# Shaping a minibinder against coactosin-like protein

The starting design was a 91-residue minibinder built from β-strands, modelled with its second strand paired along a strand of its target, coactosin-like protein. All structures and binding outcomes here were predicted by computer rather than measured.

Target sequence: MATKIDKEACRAAYNLVRDDGSAVIWVTFKYDGSTIVPGEQGAEYQDFIQECTDDVRLFAFVRFTTGDAMSKRSKFALITWIGENVSGLQRAKTGTDKTLVKEVVQVPSASADDETCDAESPSLFRAHL

Starting design: GPPILVLPAGADFDVTIWDDNGNEVTITFRLVEKKKDSYTYDATATDDDGNTKTFRVTAYVKSDNNFTEYTFRISFPDYDVTFVLRKRKKQ

Co-folded model of the target and the binder:
């Protein structure tokens, strides 16, 4: 059975987290039958951790702050969580379905036109691999 | 300071991050060993061009009243990322 994604709803959830001015710093994407839809969201990172239980598979887009007190920046991560009790079939399908979620999570620049201009960072793996 | 990324402990997970130019790296973590004081993962990092690097990391326990935390650091040529794996305490 082919997995679908509610692109408009999921992109709206992504945009909340992507917006540095939003209080929302995490959102999950969950399965509703064979369709991936927005799940939970929040302003407290510990509440995201509580969503990641042994029996669930989910995707999450999160914002976190790096740097020191004088030069804080937002960074983003897309997380795939596959709980310990999730079946092997569902594990494989979740890995394939990640491609659908990546279509709505489009992070072209993490700096977001930050005047501090720390854009000298090259790709970590291009020179090594 | 170097980026710190907090993640849930105890299962397989993937993380995708982007650099300042929009280049992405995906790291898949597969849990291969749980000990009383550590988690060990096989990790595979993949960049935009499909180049891969595999490695093994061990996260060692550090605990407080609210969390059990396991930490490891991944060193890249340009910067380090510290991963903190957080396990919620049972109620």

Binder residues D12, D14 and T16 made backbone hydrogen bonds with target I82, T80 and L78. The binder's first strand lay against target F64 and Y45, its W18 sat among hydrophobic side chains, and its acidic residues met target lysines and arginines. Each trial made replacements in the baseline, the best binder up to that point.

## The pairing strand and its surroundings

Trial 1 combined I to V at position 4, N to W at position 21 and N to M at position 51. Under these replacements, predicted affinity went down. The new tryptophan reached target C117 and P122, and the methionine met target F125, so added contact alone was not enough.

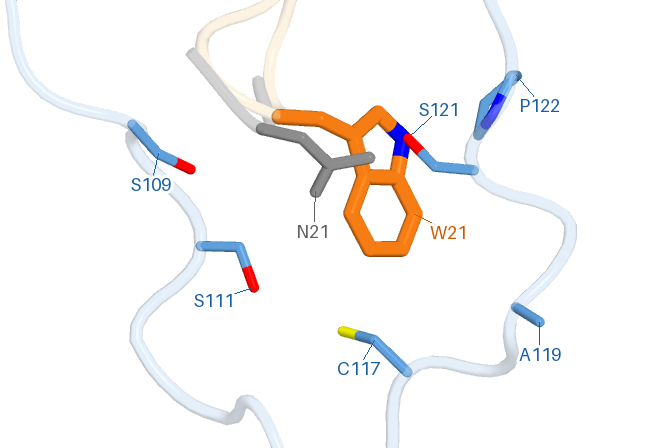
N to W at position 21 near target C117 and P122, with the old side chain gray, the new one orange and target residues blue. The close-ups each come from a single predicted structure, whose polar contacts are dashed; the text counts only contacts that most of the models share.

When it came to trial 2, D to N at position 19, modelled binding got better, and this became the baseline. The aspartate had grazed target P122, while the neutral asparagine made no lasting contact. The benefit may have been indirect, since binder D14 gained hydrogen bonds to target T80.

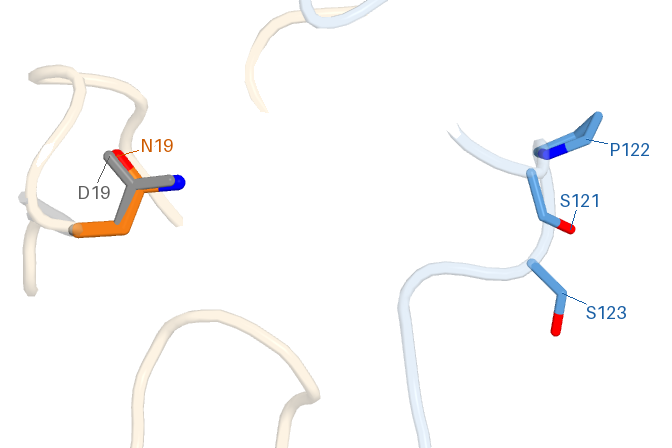
D to N at position 19, beside target S121, P122 and S123.

Consider trial 3, D to E at position 14. Relative to the baseline, predicted affinity was sharply lowered. Glutamate kept the backbone pairing with target T80 and the salt bridge to target K98, but lost aspartate's additional hydrogen bonds to T80. Its extra methylene probably carried the carboxylate too far to make them.

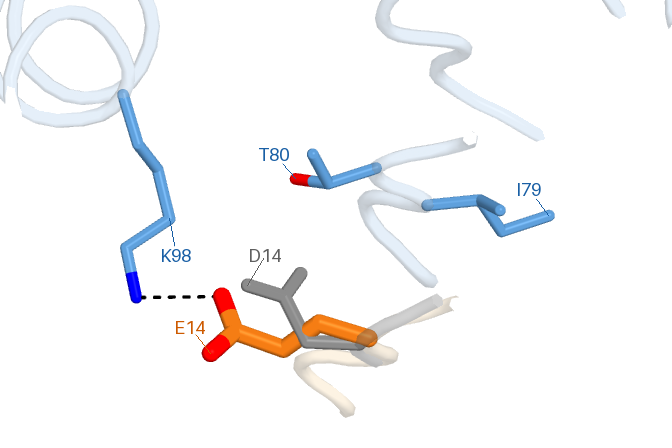
D to E at position 14, with target I79, T80 and K98.

Under N to M at position 51, alone in trial 4, computed affinity fell. Asparagine had brushed target L124, and methionine found no stable partner. Binder V81 also left target F64, though the cause of the decline was unclear.

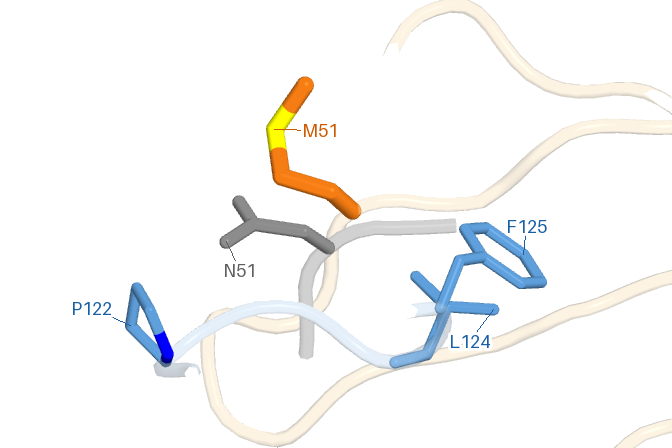
N to M at position 51, near target P122, L124 and F125.

As for trial 5, with D to E at position 14, Y to K at position 60 and L to F at position 85, predicted binding got much worse. Positions 60 and 85 had no lasting target contact before or after. Glutamate again gave up hydrogen bonds to target T80, making it the likely cause given trial 3.

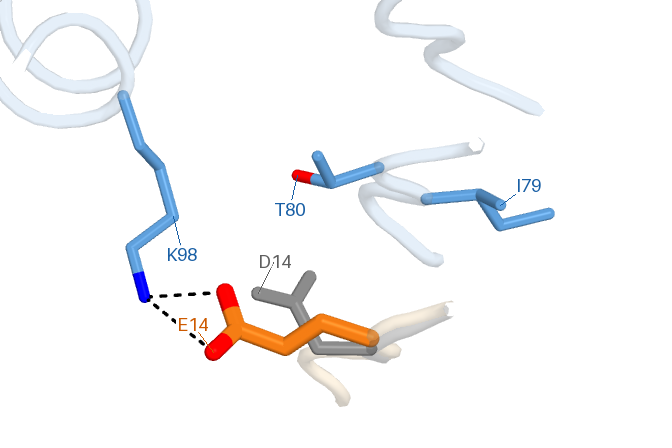
D to E at position 14, facing target I79, T80 and K98.

Take trial 6, E to K at position 24. Expected affinity dropped far below the baseline's. Glutamate had formed a salt bridge with target K102, whereas lysine held no steady contact. Reversing the charge presumably turned attraction into repulsion.

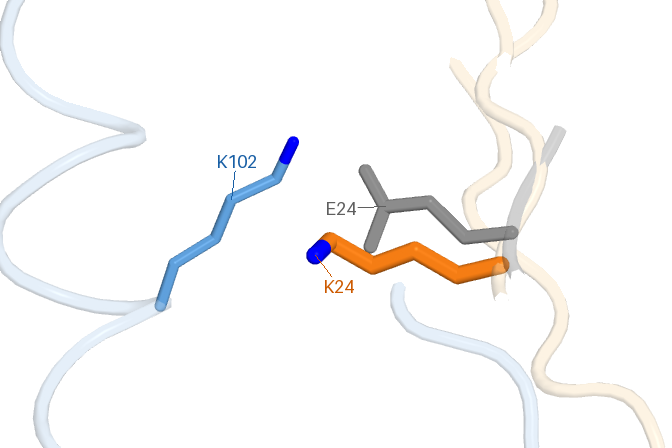
E to K at position 24, with target K102.

## The first strand, its loop and the pairing strand

Trial 7 brought P to A at position 3, V to P at position 6 and A to V at position 9. Under this set, predicted affinity went up, and all three joined N19 in the baseline. Alanine kept proline's contacts with target F64 and T66 and added target K75. Position 6 still held target Y45, and position 9 still only skimmed target W81. Binder G1 gained a hydrogen bond to target D68. No replacement was isolated, so the credit belonged to the set.

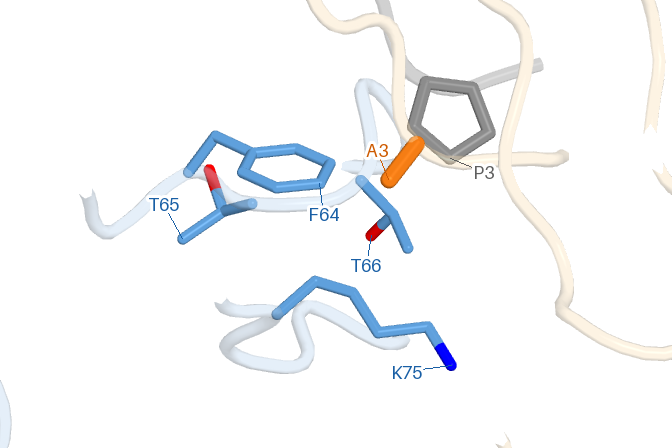
P to A at position 3, with target F64, T65, T66 and K75.

When it came to trial 8, with F to I at position 13, D to E at position 14 and F to I at position 72, modelled binding got far worse. Position 13 stayed against target W81, but position 72 lost target A127, and glutamate again shed hydrogen bonds to target T80.

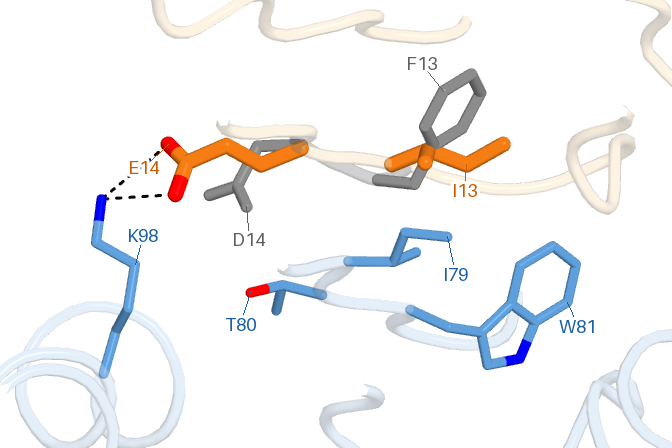
D to E at position 14 and F to I at position 13, with target T80, W81 and K98.

Consider trial 9, A to G at position 11. Predicted affinity was lowered. Alanine had rested on target W81 and G83, while glycine made only glancing contacts. Removing the methyl group probably cost packing and loosened the loop.

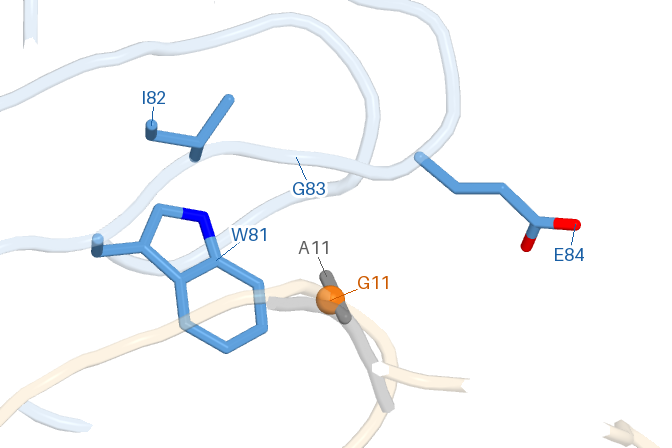
A to G at position 11, near target W81, I82, G83 and E84.

## The pairing strand and the target's tail

Trial 10 joined F to I at position 13, D to E at position 14 and F to R at position 76. Under these replacements, computed affinity went down steeply. The binder shifted, and arginine lacked phenylalanine's packing against target L124 and F125. Position 14 also lost its extra hydrogen bonds to target T80, so separate patches suffered together.

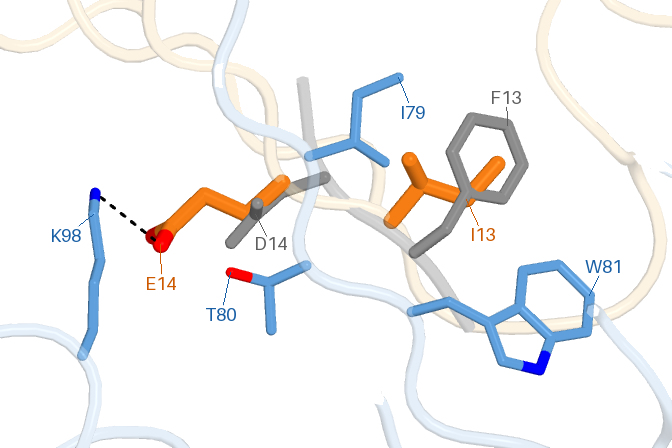
D to E at position 14 and F to I at position 13, beside target I79, T80, W81 and K98.

As for trial 11, with D to W at position 14, W to Q at position 18 and S to E at position 75, predicted binding got much worse. In a shifted pose, tryptophan lay on target T80 and I82 but could not replace the salt bridge to target K98. Glutamine kept target V107 while losing target F76 and A77, and position 75 no longer paired with the backbone of target R126.

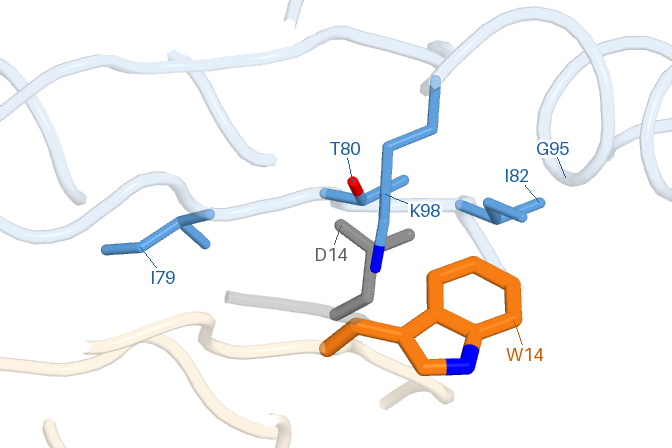
D to W at position 14, with target T80, I82 and K98.

Take trial 12: F to H at position 13, G to N at position 22 and F to Y at position 72. Modelled affinity was lowered. Histidine stayed on target W81, asparagine reached target V107, and position 72 traded target A127 and L129 for F125. The whole binder moved, leaving individual effects uncertain.

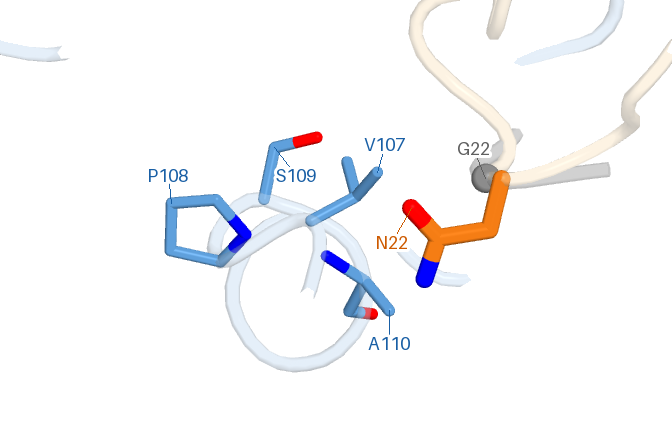
G to N at position 22, near target V107, P108, S109 and A110.

## Side chains across the sheet

Under I to K at position 4, in trial 13, predicted affinity went down. Both side chains made only faint contact with target F64, which explained little. Isoleucine favors β-strands, so lysine may have made this one less stable.

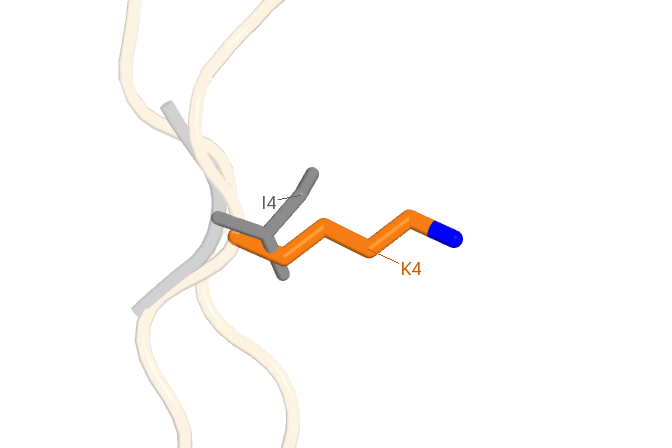
I to K at position 4, with no target residue near enough to draw.

When it came to trial 14, with F to N at position 13, D to N at position 47 and I to V at position 74, computed binding got far worse. Positions 13 and 74 still met target W81 and F125, respectively, but position 47 let go of target L124. The pose changed, and binder A3 lost target F64 and K75.

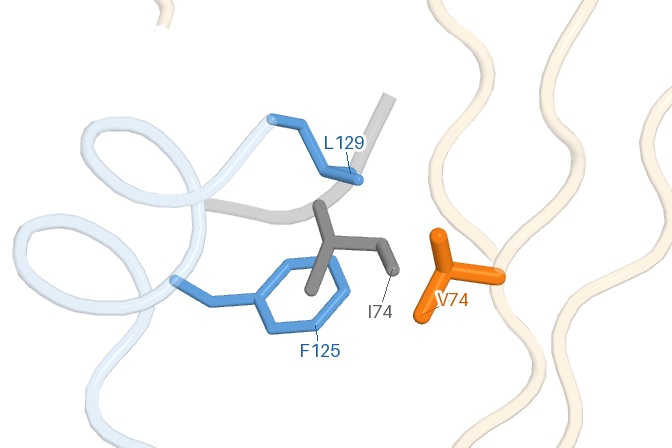
I to V at position 74 near target F125 and L129, with the old binder overlaid on the new pose.

Consider trial 15, D to L at position 12. Relative to the baseline, expected affinity was lowered. Leucine preserved the backbone pairing with target I82 and leaned against target I82 and R91. That packing apparently did not repay the loss of aspartate's salt bridge to R91.

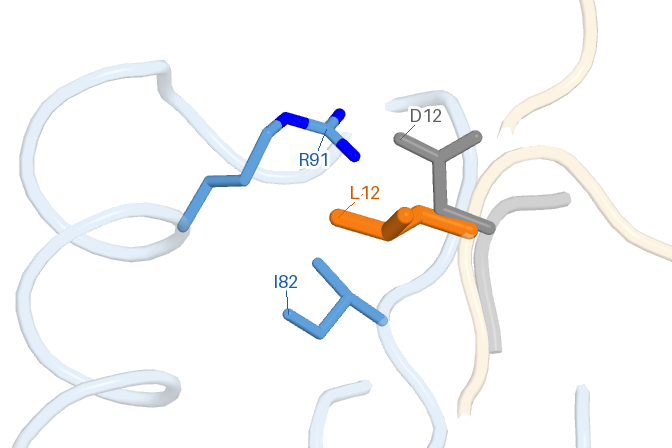
D to L at position 12, with target I82 and R91.

Trial 16 combined L to P at position 7, N to H at position 51 and R to M at position 88. Under these replacements, predicted affinity fell sharply. The binder repositioned, and position 88 lost target Q46. Positions 7 and 51 touched the target only lightly throughout, though proline, lacking a backbone NH, may have disturbed the first strand.

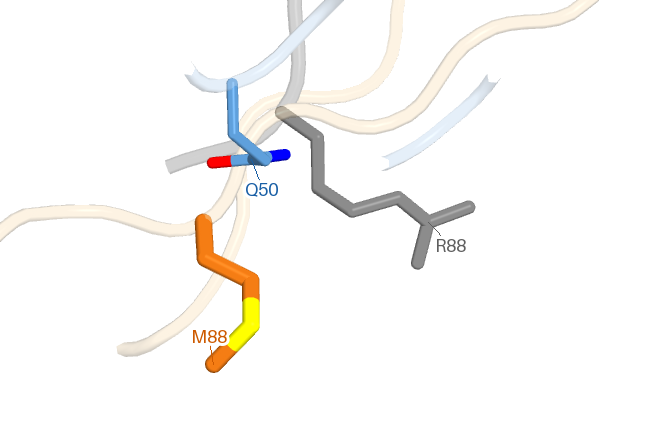
R to M at position 88 near target Q50, with the old binder overlaid on the new pose.

## Around target F125 and W81

As for F to R at position 76, alone in trial 17, modelled binding got worse. Phenylalanine had covered target L124 and F125, while arginine lay against target D118 in a shifted pose. Binder I74 lost target F125 too, suggesting that a charged side chain suited this hydrophobic patch poorly.

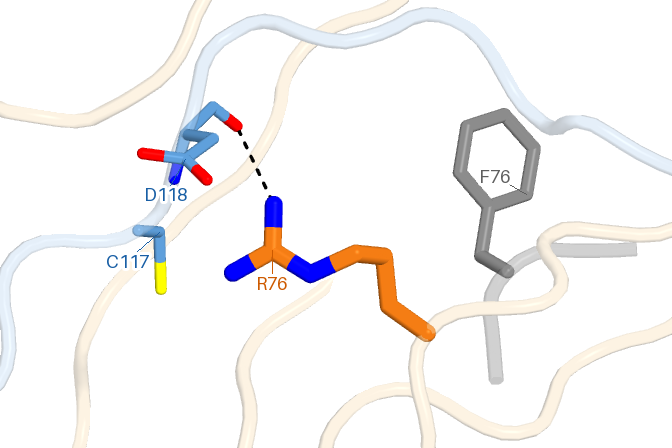
F to R at position 76 near target C117 and D118, with the old binder overlaid on the new pose.

Take trial 18, F to I at position 13 by itself. Predicted affinity was lowered. Isoleucine still touched target W81, but neighboring binder D14 lost hydrogen bonds to target T80. The large, nonpolar ring may have helped position this stretch of strand.

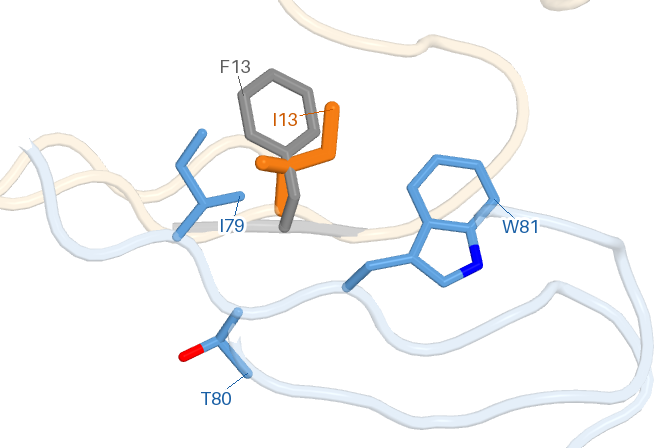
F to I at position 13, with target I79, T80 and W81.

Under G to A at position 10, in trial 19, computed affinity went down steeply. Alanine pressed on target W81, which glycine had only grazed, but the binder shifted and its G1, A3 and L5 lost contacts. The loop may have needed glycine's small size or its access to unusual backbone angles.

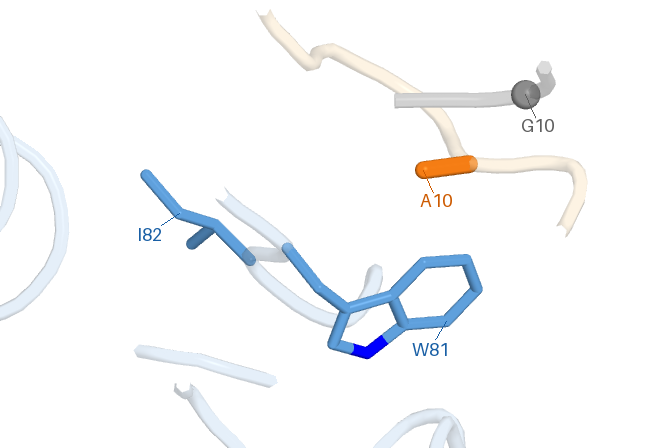
G to A at position 10, beside target W81 and I82.

## The whole interface

The best design came from trial 7 and was predicted to bind better than the start, with a confidently modelled interface. It carried P to A at position 3, V to P at position 6, A to V at position 9 and D to N at position 19.

Final design: GPAILPLPVGADFDVTIWNDNGNEVTITFRLVEKKKDSYTYDATATDDDGNTKTFRVTAYVKSDNNFTEYTFRISFPDYDVTFVLRKRKKQ

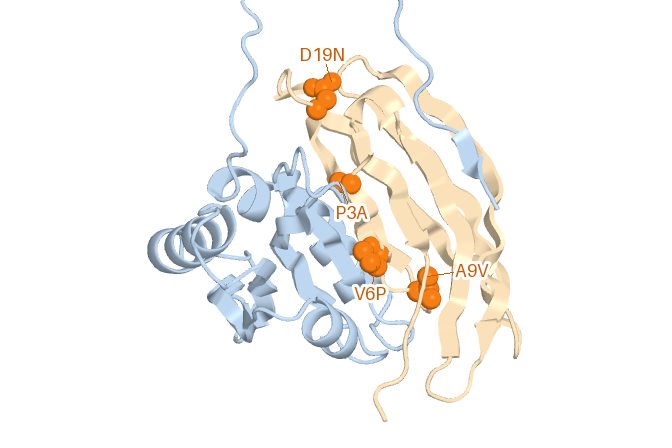
The final complex, with the target pale blue, the binder pale orange and side chains that differ from the start as orange spheres.

The predictions favored a binder strand paired along target L78, T80 and I82, with aspartate at position 14 to hydrogen-bond with target T80 and bridge to target K98. Every design that replaced it fared far worse, even when the charge was kept. They also favored acidic side chains at binder positions 12 and 24, opposite target R91 and K102, and neutral asparagine over aspartate at position 19.

For packing, the models preferred phenylalanine at position 13 against target W81 and at position 76 against target L124 and F125, with glycine at 10 and alanine at 11 in the loop. Binder A3, P6 and V9 were favored as a group, and binder W18 supplied hydrophobic contact, although it was never replaced alone. The changes to avoid, by these predictions, were lengthening the side chain at position 14, removing salt bridges to the target's basic residues, putting charge into the hydrophobic patch on its tail, and resizing the small residues at positions 10 and 11.